# Reading a minibinder's interface with an Orf172 domain protein

The target is a bacteriophage T5 Orf172 DNA-binding domain-containing protein from Enterobacterales: MRKKKIDRGGRIYVATDGVKVKVGMSARGKCLGRFTELKKEFGFSVIESFVTERRFDYRLIEKMTHKKLESHWLHNEFFSVPFSDAVNAVIESISDLDSGNFSGSVYQNINRGRYLF

The starting design is an 81-residue minibinder: SLKELERAAKRELKAANAMLKSPQVSKADSKDAIRTAEKNAARLQELLKRFDSLSKKEIKEVYRLANALQDFMIDAFEALN

Predicted structure:
């Protein structure tokens, strides 16, 4: 795809099929088209989801969240964590960014205890 | 809305400035990337000081600067982690 004009932001989503969780992003709508693609591409039938408001920094938030969950990574941005914990990781990434806390030490503290299953 | 843009840009500028002050980021990123981010942050700050009087062209510049600062922050984050 050629370089997009002006990026006006997007949303982060957390979606689960009841077994695993995907954390992703979309610049389109409320991410419904993306969930259809997940079923077609991976056989991943979304039974529950969480979608943020539109933000400029959605790409960064996704990366921060993936880093928080990396020790539970399965494949292709899927993670073996409870849905609520992945949602909390997104919320915490947003809080970290909004308060300017994104050093490695902040990430080590956030990962402690909450994402160990 | 323009109020939402202003709030989002101020928030992103705050995060970008925090990264620029970090010694770890200064070590992890190129001098050119840091200099560009500093220039972009300073310009965004200037536009935000008079946000209510910005032209349509200047509003597009706020979007471009916000995106450039996000790209810098992604690179800095990846370098740290």
């Amino acid at each position: 795809m050629r370089k997009k004009k002006i990026d006006r932001g997007g949303r982060i989503y957390v979606a689960t099929d009841g077994v695993k969780v995907k954390v992703g992003m979309s610049a389109r709508g409320k991410c419904l088209g993306r969930f259809t693609e997940l079923k077609k591409e991976f056989g991943f039938s979304v039974i529950e989801s969480f979608v943020t408001e539109r933000r400029f920094d959605y790409r960064l938030i996704e990366k921060m969240t993936h880093k928080k969950l990396e020790s539970h990574w399965l494949h292709n941005e899927f993670f073996s964590v409870p849905f609520s914990d992945a949602v909390n990781a997104v919320i915490e990434s947003i809080s970290d960014l909004d308060s300017g806390n994104f050093s490695g030490s902040v990430y080590q503290n956030i990962n402690r205890g909450r994402y160990l299953f | 809305s323009l109020k939402e843009l202003e709030r989002a840009a101020k928030r992103e500028l705050k995060a970008a400035n925090a990264m620029l002050k970090s010694p770890q980021v200064s070590k992890a990123d190129s001098k050119d990337a840091i200099r560009t981010a500093e220039k972009n942050a300073a310009r965004l700050q200037e536009l935000l000081k008079r946000f209510d009087s910005l032209s349509k062209k200047e509003i597009k510049e706020v979007y471009r600067l916000a995106n450039a600062l996000q790209d810098f922050m992604i690179d800095a984050f990846e370098a740290l982690n």

The binder meets the target mainly through its first and third helices. The target offers a loop bearing Phe56, a helix where Leu60 and Met64 lie among Arg59, Lys63 and Lys67, an N-terminal segment around Asp7, and a stretch running from Leu97 past Phe102.

All structures and binding effects described here are computed predictions, not laboratory measurements. Each mutant is made from, and compared with, the best design so far, called the parent.

## The end of helix 3

Phe77Leu is predicted to roughly match the parent. The binder's Phe77 lies against target Leu60, Lys63, Met64, Lys67 and Tyr107, of which the smaller leucine reaches only Lys63 and Tyr107. The binder also shifts, and its Asn81 leaves target Lys67. The contacts do not explain why these losses cost so little. Phe77 stays.

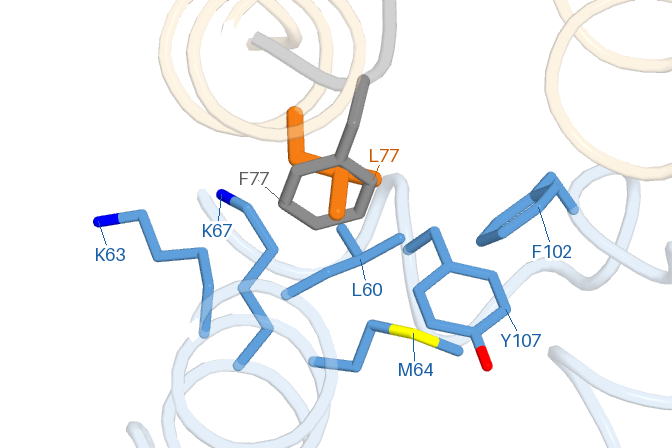
Phe77Leu, with the old side chain in gray, the new one in orange, and target residues including Leu60, Lys63 and Tyr107 in blue. Only one of the repeated predictions is pictured each time, with dashes for its possible hydrogen bonds; a bond that most other predictions lack is treated as absent in the text.

With Asn81Glu, predicted binding holds. The binder's last residue loses its backbone hydrogen bond to target Lys67 but still touches it. Glutamate could in principle pair with that lysine, yet no salt bridge appears, and the parent is unchanged.

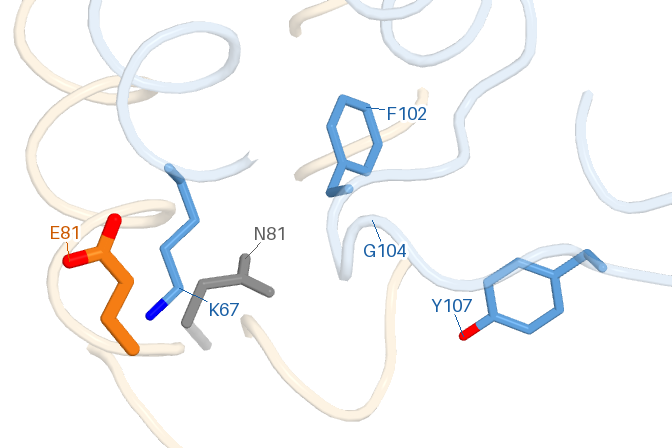
Asn81Glu beside target Lys67, Phe102, Gly104 and Tyr107.

## Helix 1 and the target's Phe56 loop

Computationally, the binder carrying Ala15Ser binds better than the parent. Both alanine and serine rest against target Leu97 from helix 1, and the added hydroxyl makes no evident hydrogen bond to the target. Binder Glu12 also comes near the like-charged target Asp57, which should hardly help. The contacts leave the gain unexplained, but this mutant becomes the parent.

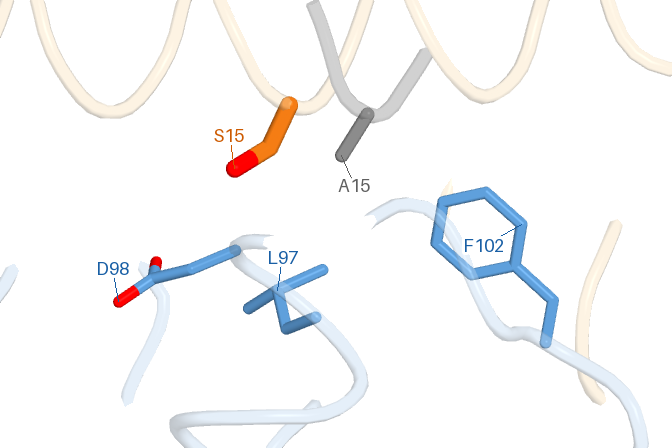
Ala15Ser with target Leu97, Asp98 and Phe102.

Adding Glu4Met should leave binding much the same. Neither side chain makes lasting contact with the target from this spot early in helix 1. The close approach of binder Glu12 to target Asp57 disappears without apparent benefit, and the replacement is dropped.

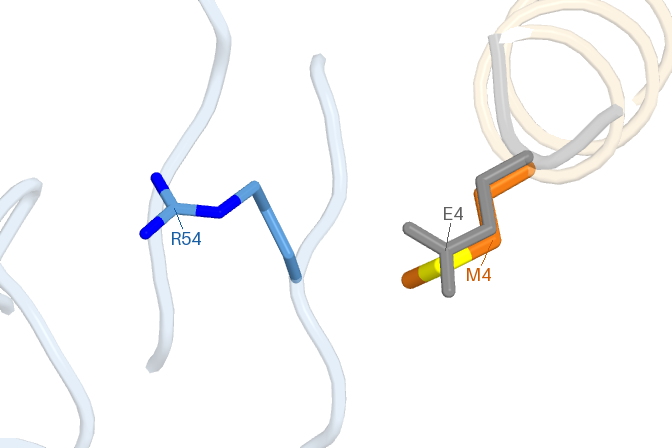
Glu4Met with target Arg54.

The double mutant Glu12Lys/Gln70Ser outperforms the parent in the predictions. On helix 1, lysine removes the like-charge pairing with target Asp57 and settles against that residue and Phe56. On helix 3, Gln70 hydrogen-bonds to the backbone of target Phe56, Arg59 and Leu60, while the shorter serine keeps only the bond to Phe56.

Relief of repulsion may help, or a small residue may fit better against this backbone. Because the replacements arrive together, neither can take the credit. Both are carried forward.

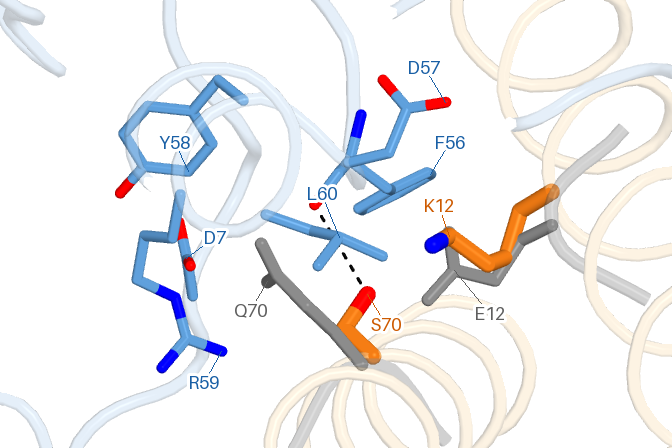
Glu12Lys/Gln70Ser with target residues including Phe56, Asp57, Arg59 and Leu60.

## Around the target's Leu60 and Phe102

With Phe77Asp, modelled binding worsens sharply. The parent's ring sits against target Leu60, Lys63 and Met64, whereas the mutant cannot be placed reliably on the target, so its contacts are unknown. A short, charged side chain is probably a poor partner for this largely nonpolar patch, even with lysines nearby. The parent keeps Phe77.

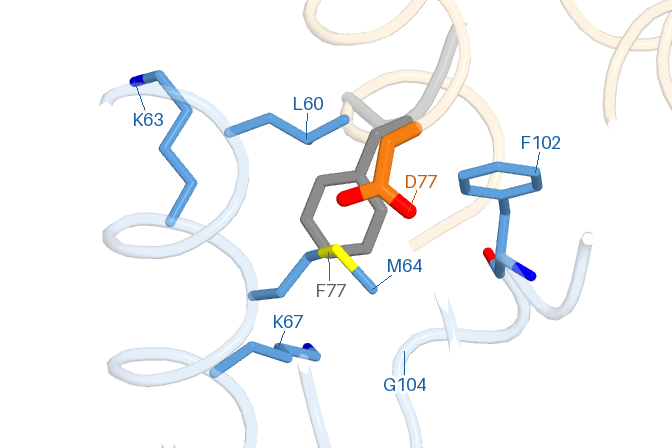
Phe77Asp laid onto the parent's pose, with target residues including Leu60, Lys63 and Met64.

The Gln24Asn mutant is computed to bind comparably to the parent. In the binder loop after helix 1, glutamine only grazes target Phe102 and Ser103, while asparagine lies against Ser103 and hydrogen-bonds to it. Other contacts appear too, including binder Ser22 with target Phe102 and binder Leu80 with target Ser103. Extra contacts need not mean a better design, and Gln24 stays.

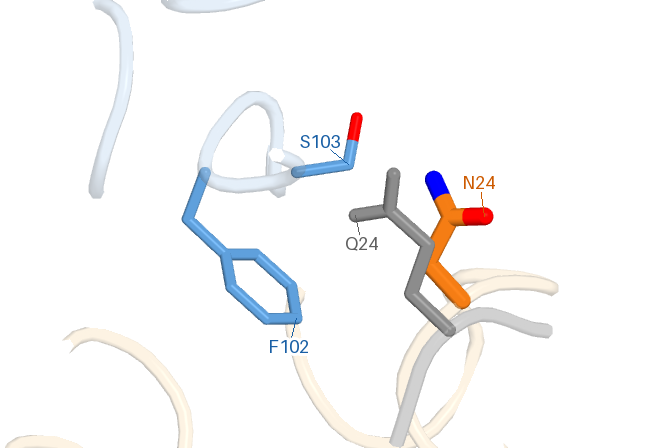
Gln24Asn beside target Phe102 and Ser103.

Introducing Met19Phe is expected to tighten binding. This helix 1 position touches target Phe102 before and after, but a broad, rigid ring may suit an aromatic partner better than flexible methionine does. The neighbors engage as well: binder Ala18 meets target Ser99, and binder Gln24 now rests on target Phe102 and hydrogen-bonds to its backbone. This mutant is the new parent.

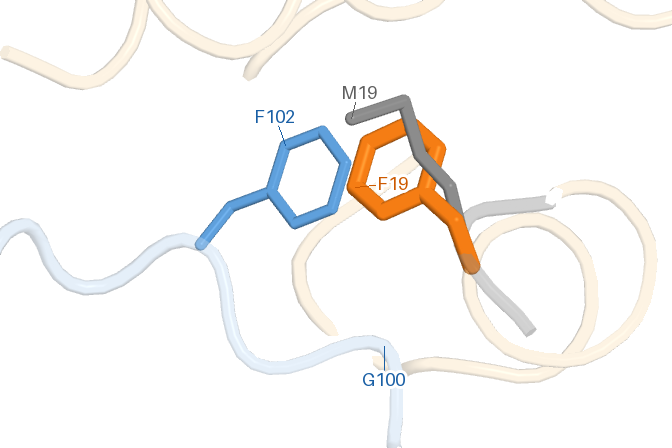
Met19Phe with target Gly100 and Phe102.

## Charges near the target's Asp57 and Arg59

Lys12Leu/Asp29Glu stands about level with the parent in predicted binding. Binder Lys12 touches target Phe56 in this parent, and leucine touches both Phe56 and Asp57. Binder loop position 29 has no lasting target contact either way, while binder Glu4 gains a salt bridge to target Arg11. The result suggests that position 12 does not need a positive charge, although it is not tested alone. Neither replacement is kept.

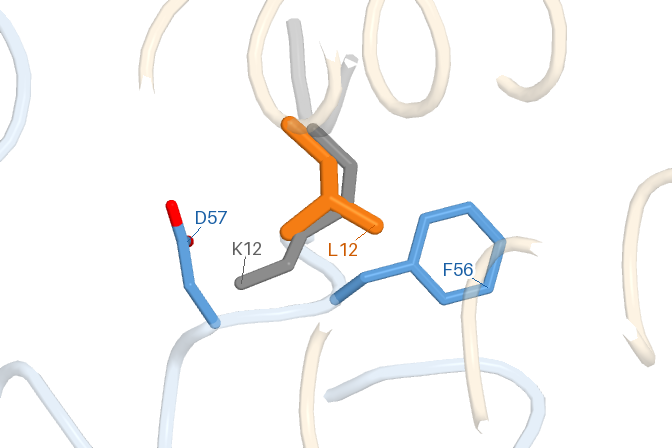
Lys12Leu beside target Phe56 and Asp57.

Predicted binding worsens with Asp71Gln. From helix 3, the aspartate forms salt bridges with target Lys4 and Arg59, and neutral glutamine offers only a hydrogen bond to Arg59. This basic corner seems to want a negative charge more than polarity alone, so Asp71 remains.

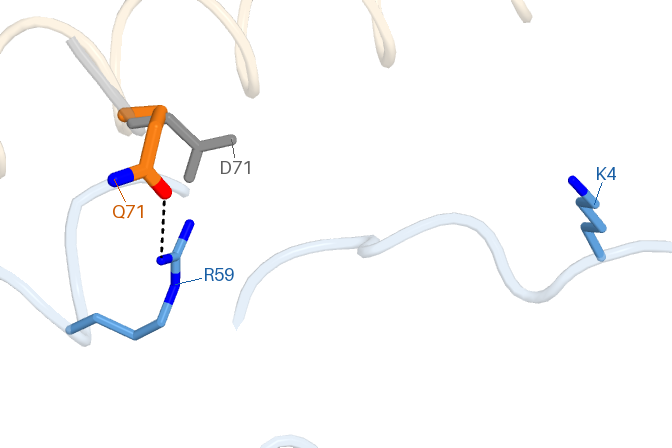
Asp71Gln with target Lys4 and Arg59.

## The binder's loops

In the model, the Ser22Leu mutant binds less well than the parent. Serine hydrogen-bonds to the backbone of target Gly100. Leucine has no hydroxyl and leans on target Phe102 instead, and the binder moves. Its Ala18 trades target Ser99 for Gly100 and Phe102, and its Lys14 bonds to the backbone of target Asp98, but its Arg11 and Lys12 lose their packing against target Arg55 and Phe56, respectively. The lost bond, the added bulk or both may be responsible. Ser22 is retained.

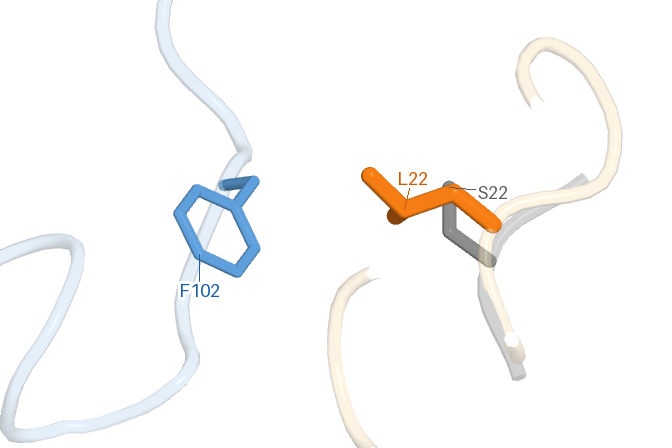
Ser22Leu near target Phe102, with the parent laid onto the mutant's pose.

Arg50Lys is expected to make little difference to binding. It exchanges one positive side chain for another in a binder loop, where neither keeps contact with the target. The parent stands.

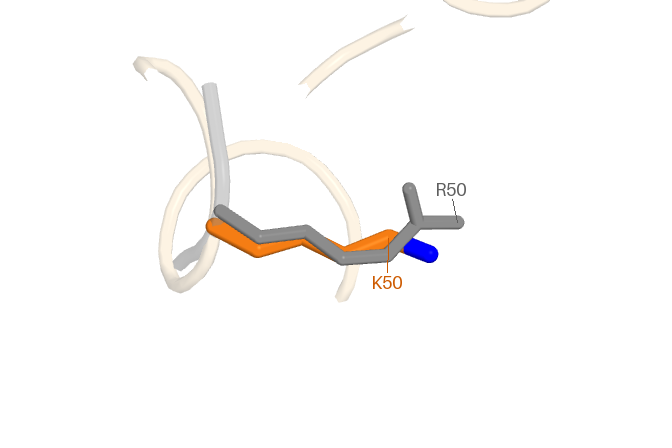
Arg50Lys, with no target residue close enough to draw.

## The contact faces of helices 1 and 3

Ala8Ser about equals the parent in the predictions. Either small side chain sits against target Phe56 from helix 1, so there appears to be room for a hydroxyl but no reward for it. Ala8 stays.

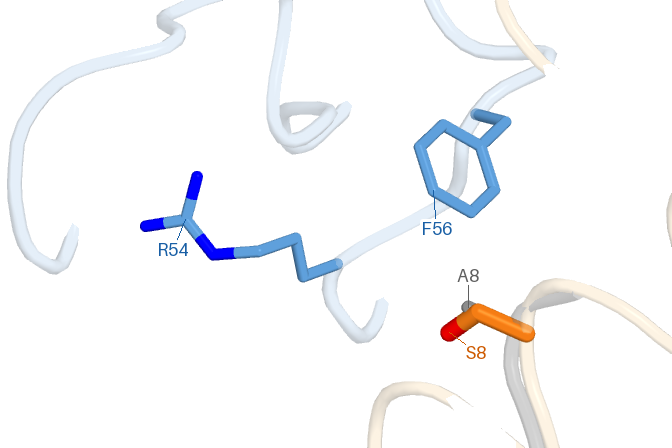
Ala8Ser beside target Arg54 and Phe56.

With Phe77Leu, now made in the current parent, computed binding falls steeply. Here the ring spans target Leu60, Lys63, Met64, Lys67, Phe102 and Gly104, and leucine retains only Leu60 and Met64. Binder Gln24 also lets go of target Phe102, and a new contact between binder Arg64 and target Ile6 evidently does not compensate.

The same replacement is roughly neutral in the starting design. A plausible reading is that the ring now helps hold the target's Phe102 loop against the binder, so tolerance in one background is no guarantee in another. Phe77 is kept.

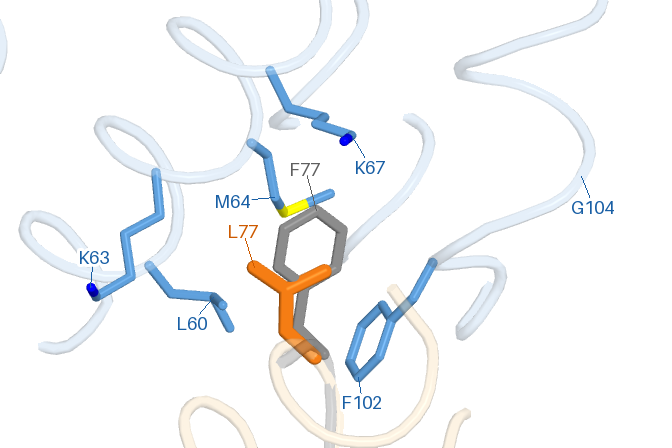
Phe77Leu with target Leu60, Lys63, Met64, Lys67, Phe102 and Gly104.

Computationally, the binder with Arg11Gln binds about as well as the parent. On helix 1, arginine forms a salt bridge with target Glu53 but also lies against the like-charged target Arg55. Glutamine hydrogen-bonds to Glu53 and avoids that repulsion, while binder Glu4 gains a salt bridge to target Arg54. The gains and losses may cancel, and Arg11 remains.

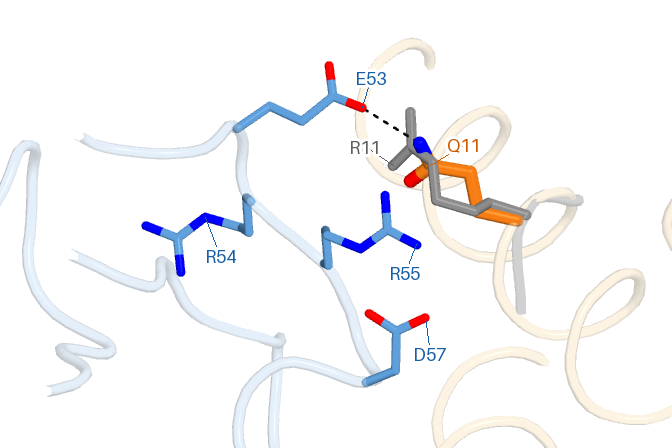
Arg11Gln with target Glu53, Arg54, Arg55 and Asp57.

Adding Asn67Ile is predicted to weaken binding. The helix 3 asparagine touches target Asp7 and hydrogen-bonds to its backbone. Isoleucine keeps the touch and also reaches target Phe56, but its side chain cannot make the bond, and binder Phe77 loses contact with target Gly104. The added nonpolar contact probably fails to repay the loss of a partner for the polar backbone. Asn67 stays.

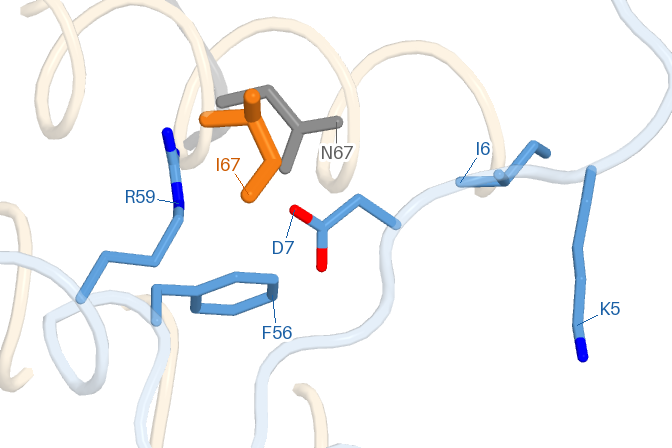
Asn67Ile with target residues including Ile6, Asp7 and Phe56.

## The whole interface

The best design in the series carries Glu12Lys/Ala15Ser/Met19Phe/Gln70Ser. It is predicted to bind far better than the start, and its interface is modelled with confidence.

Its sequence is: SLKELERAAKRKLKSANAFLKSPQVSKADSKDAIRTAEKNAARLQELLKRFDSLSKKEIKEVYRLANALSDFMIDAFEALN

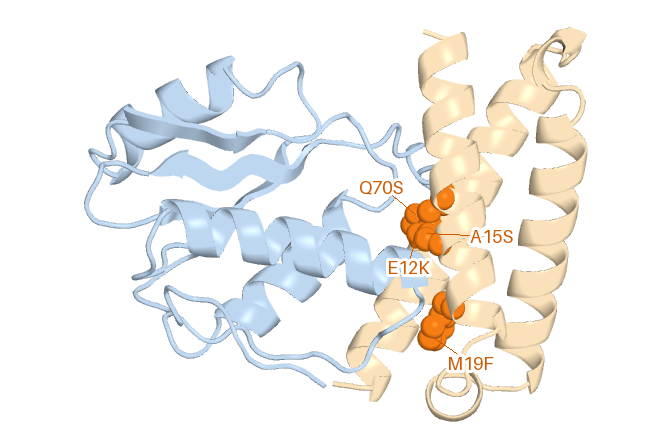
The final complex, with the target in pale blue, the binder in pale orange and side chains that differ from the start as orange spheres.

The predictions favor aromatic rings at binder positions 19 and 77, the first against target Phe102 and the second linking that residue to the patch around Leu60 and Met64. Binder Met73 and Ile74 also cover target Leu60, and binder Leu5, Tyr63 and Ala66 surround target Phe56, though none of these is varied here.

Among polar positions, the modelled preference is for Asp71 facing target Lys4 and Arg59, and for compact hydrogen-bonding residues, Ser22 and Asn67, facing target backbone. Serine is favored at 15 for unclear reasons, and Lys12 and Ser70 are supported only as a pair. Binder positions 4, 8, 11, 24, 29, 50 and 81 tolerate the replacements tried.

The changes to avoid, by these predictions, are shrinking Phe77 or making it acidic, neutralizing Asp71, and trading the hydrogen bonds at 22 and 67 for hydrophobic bulk.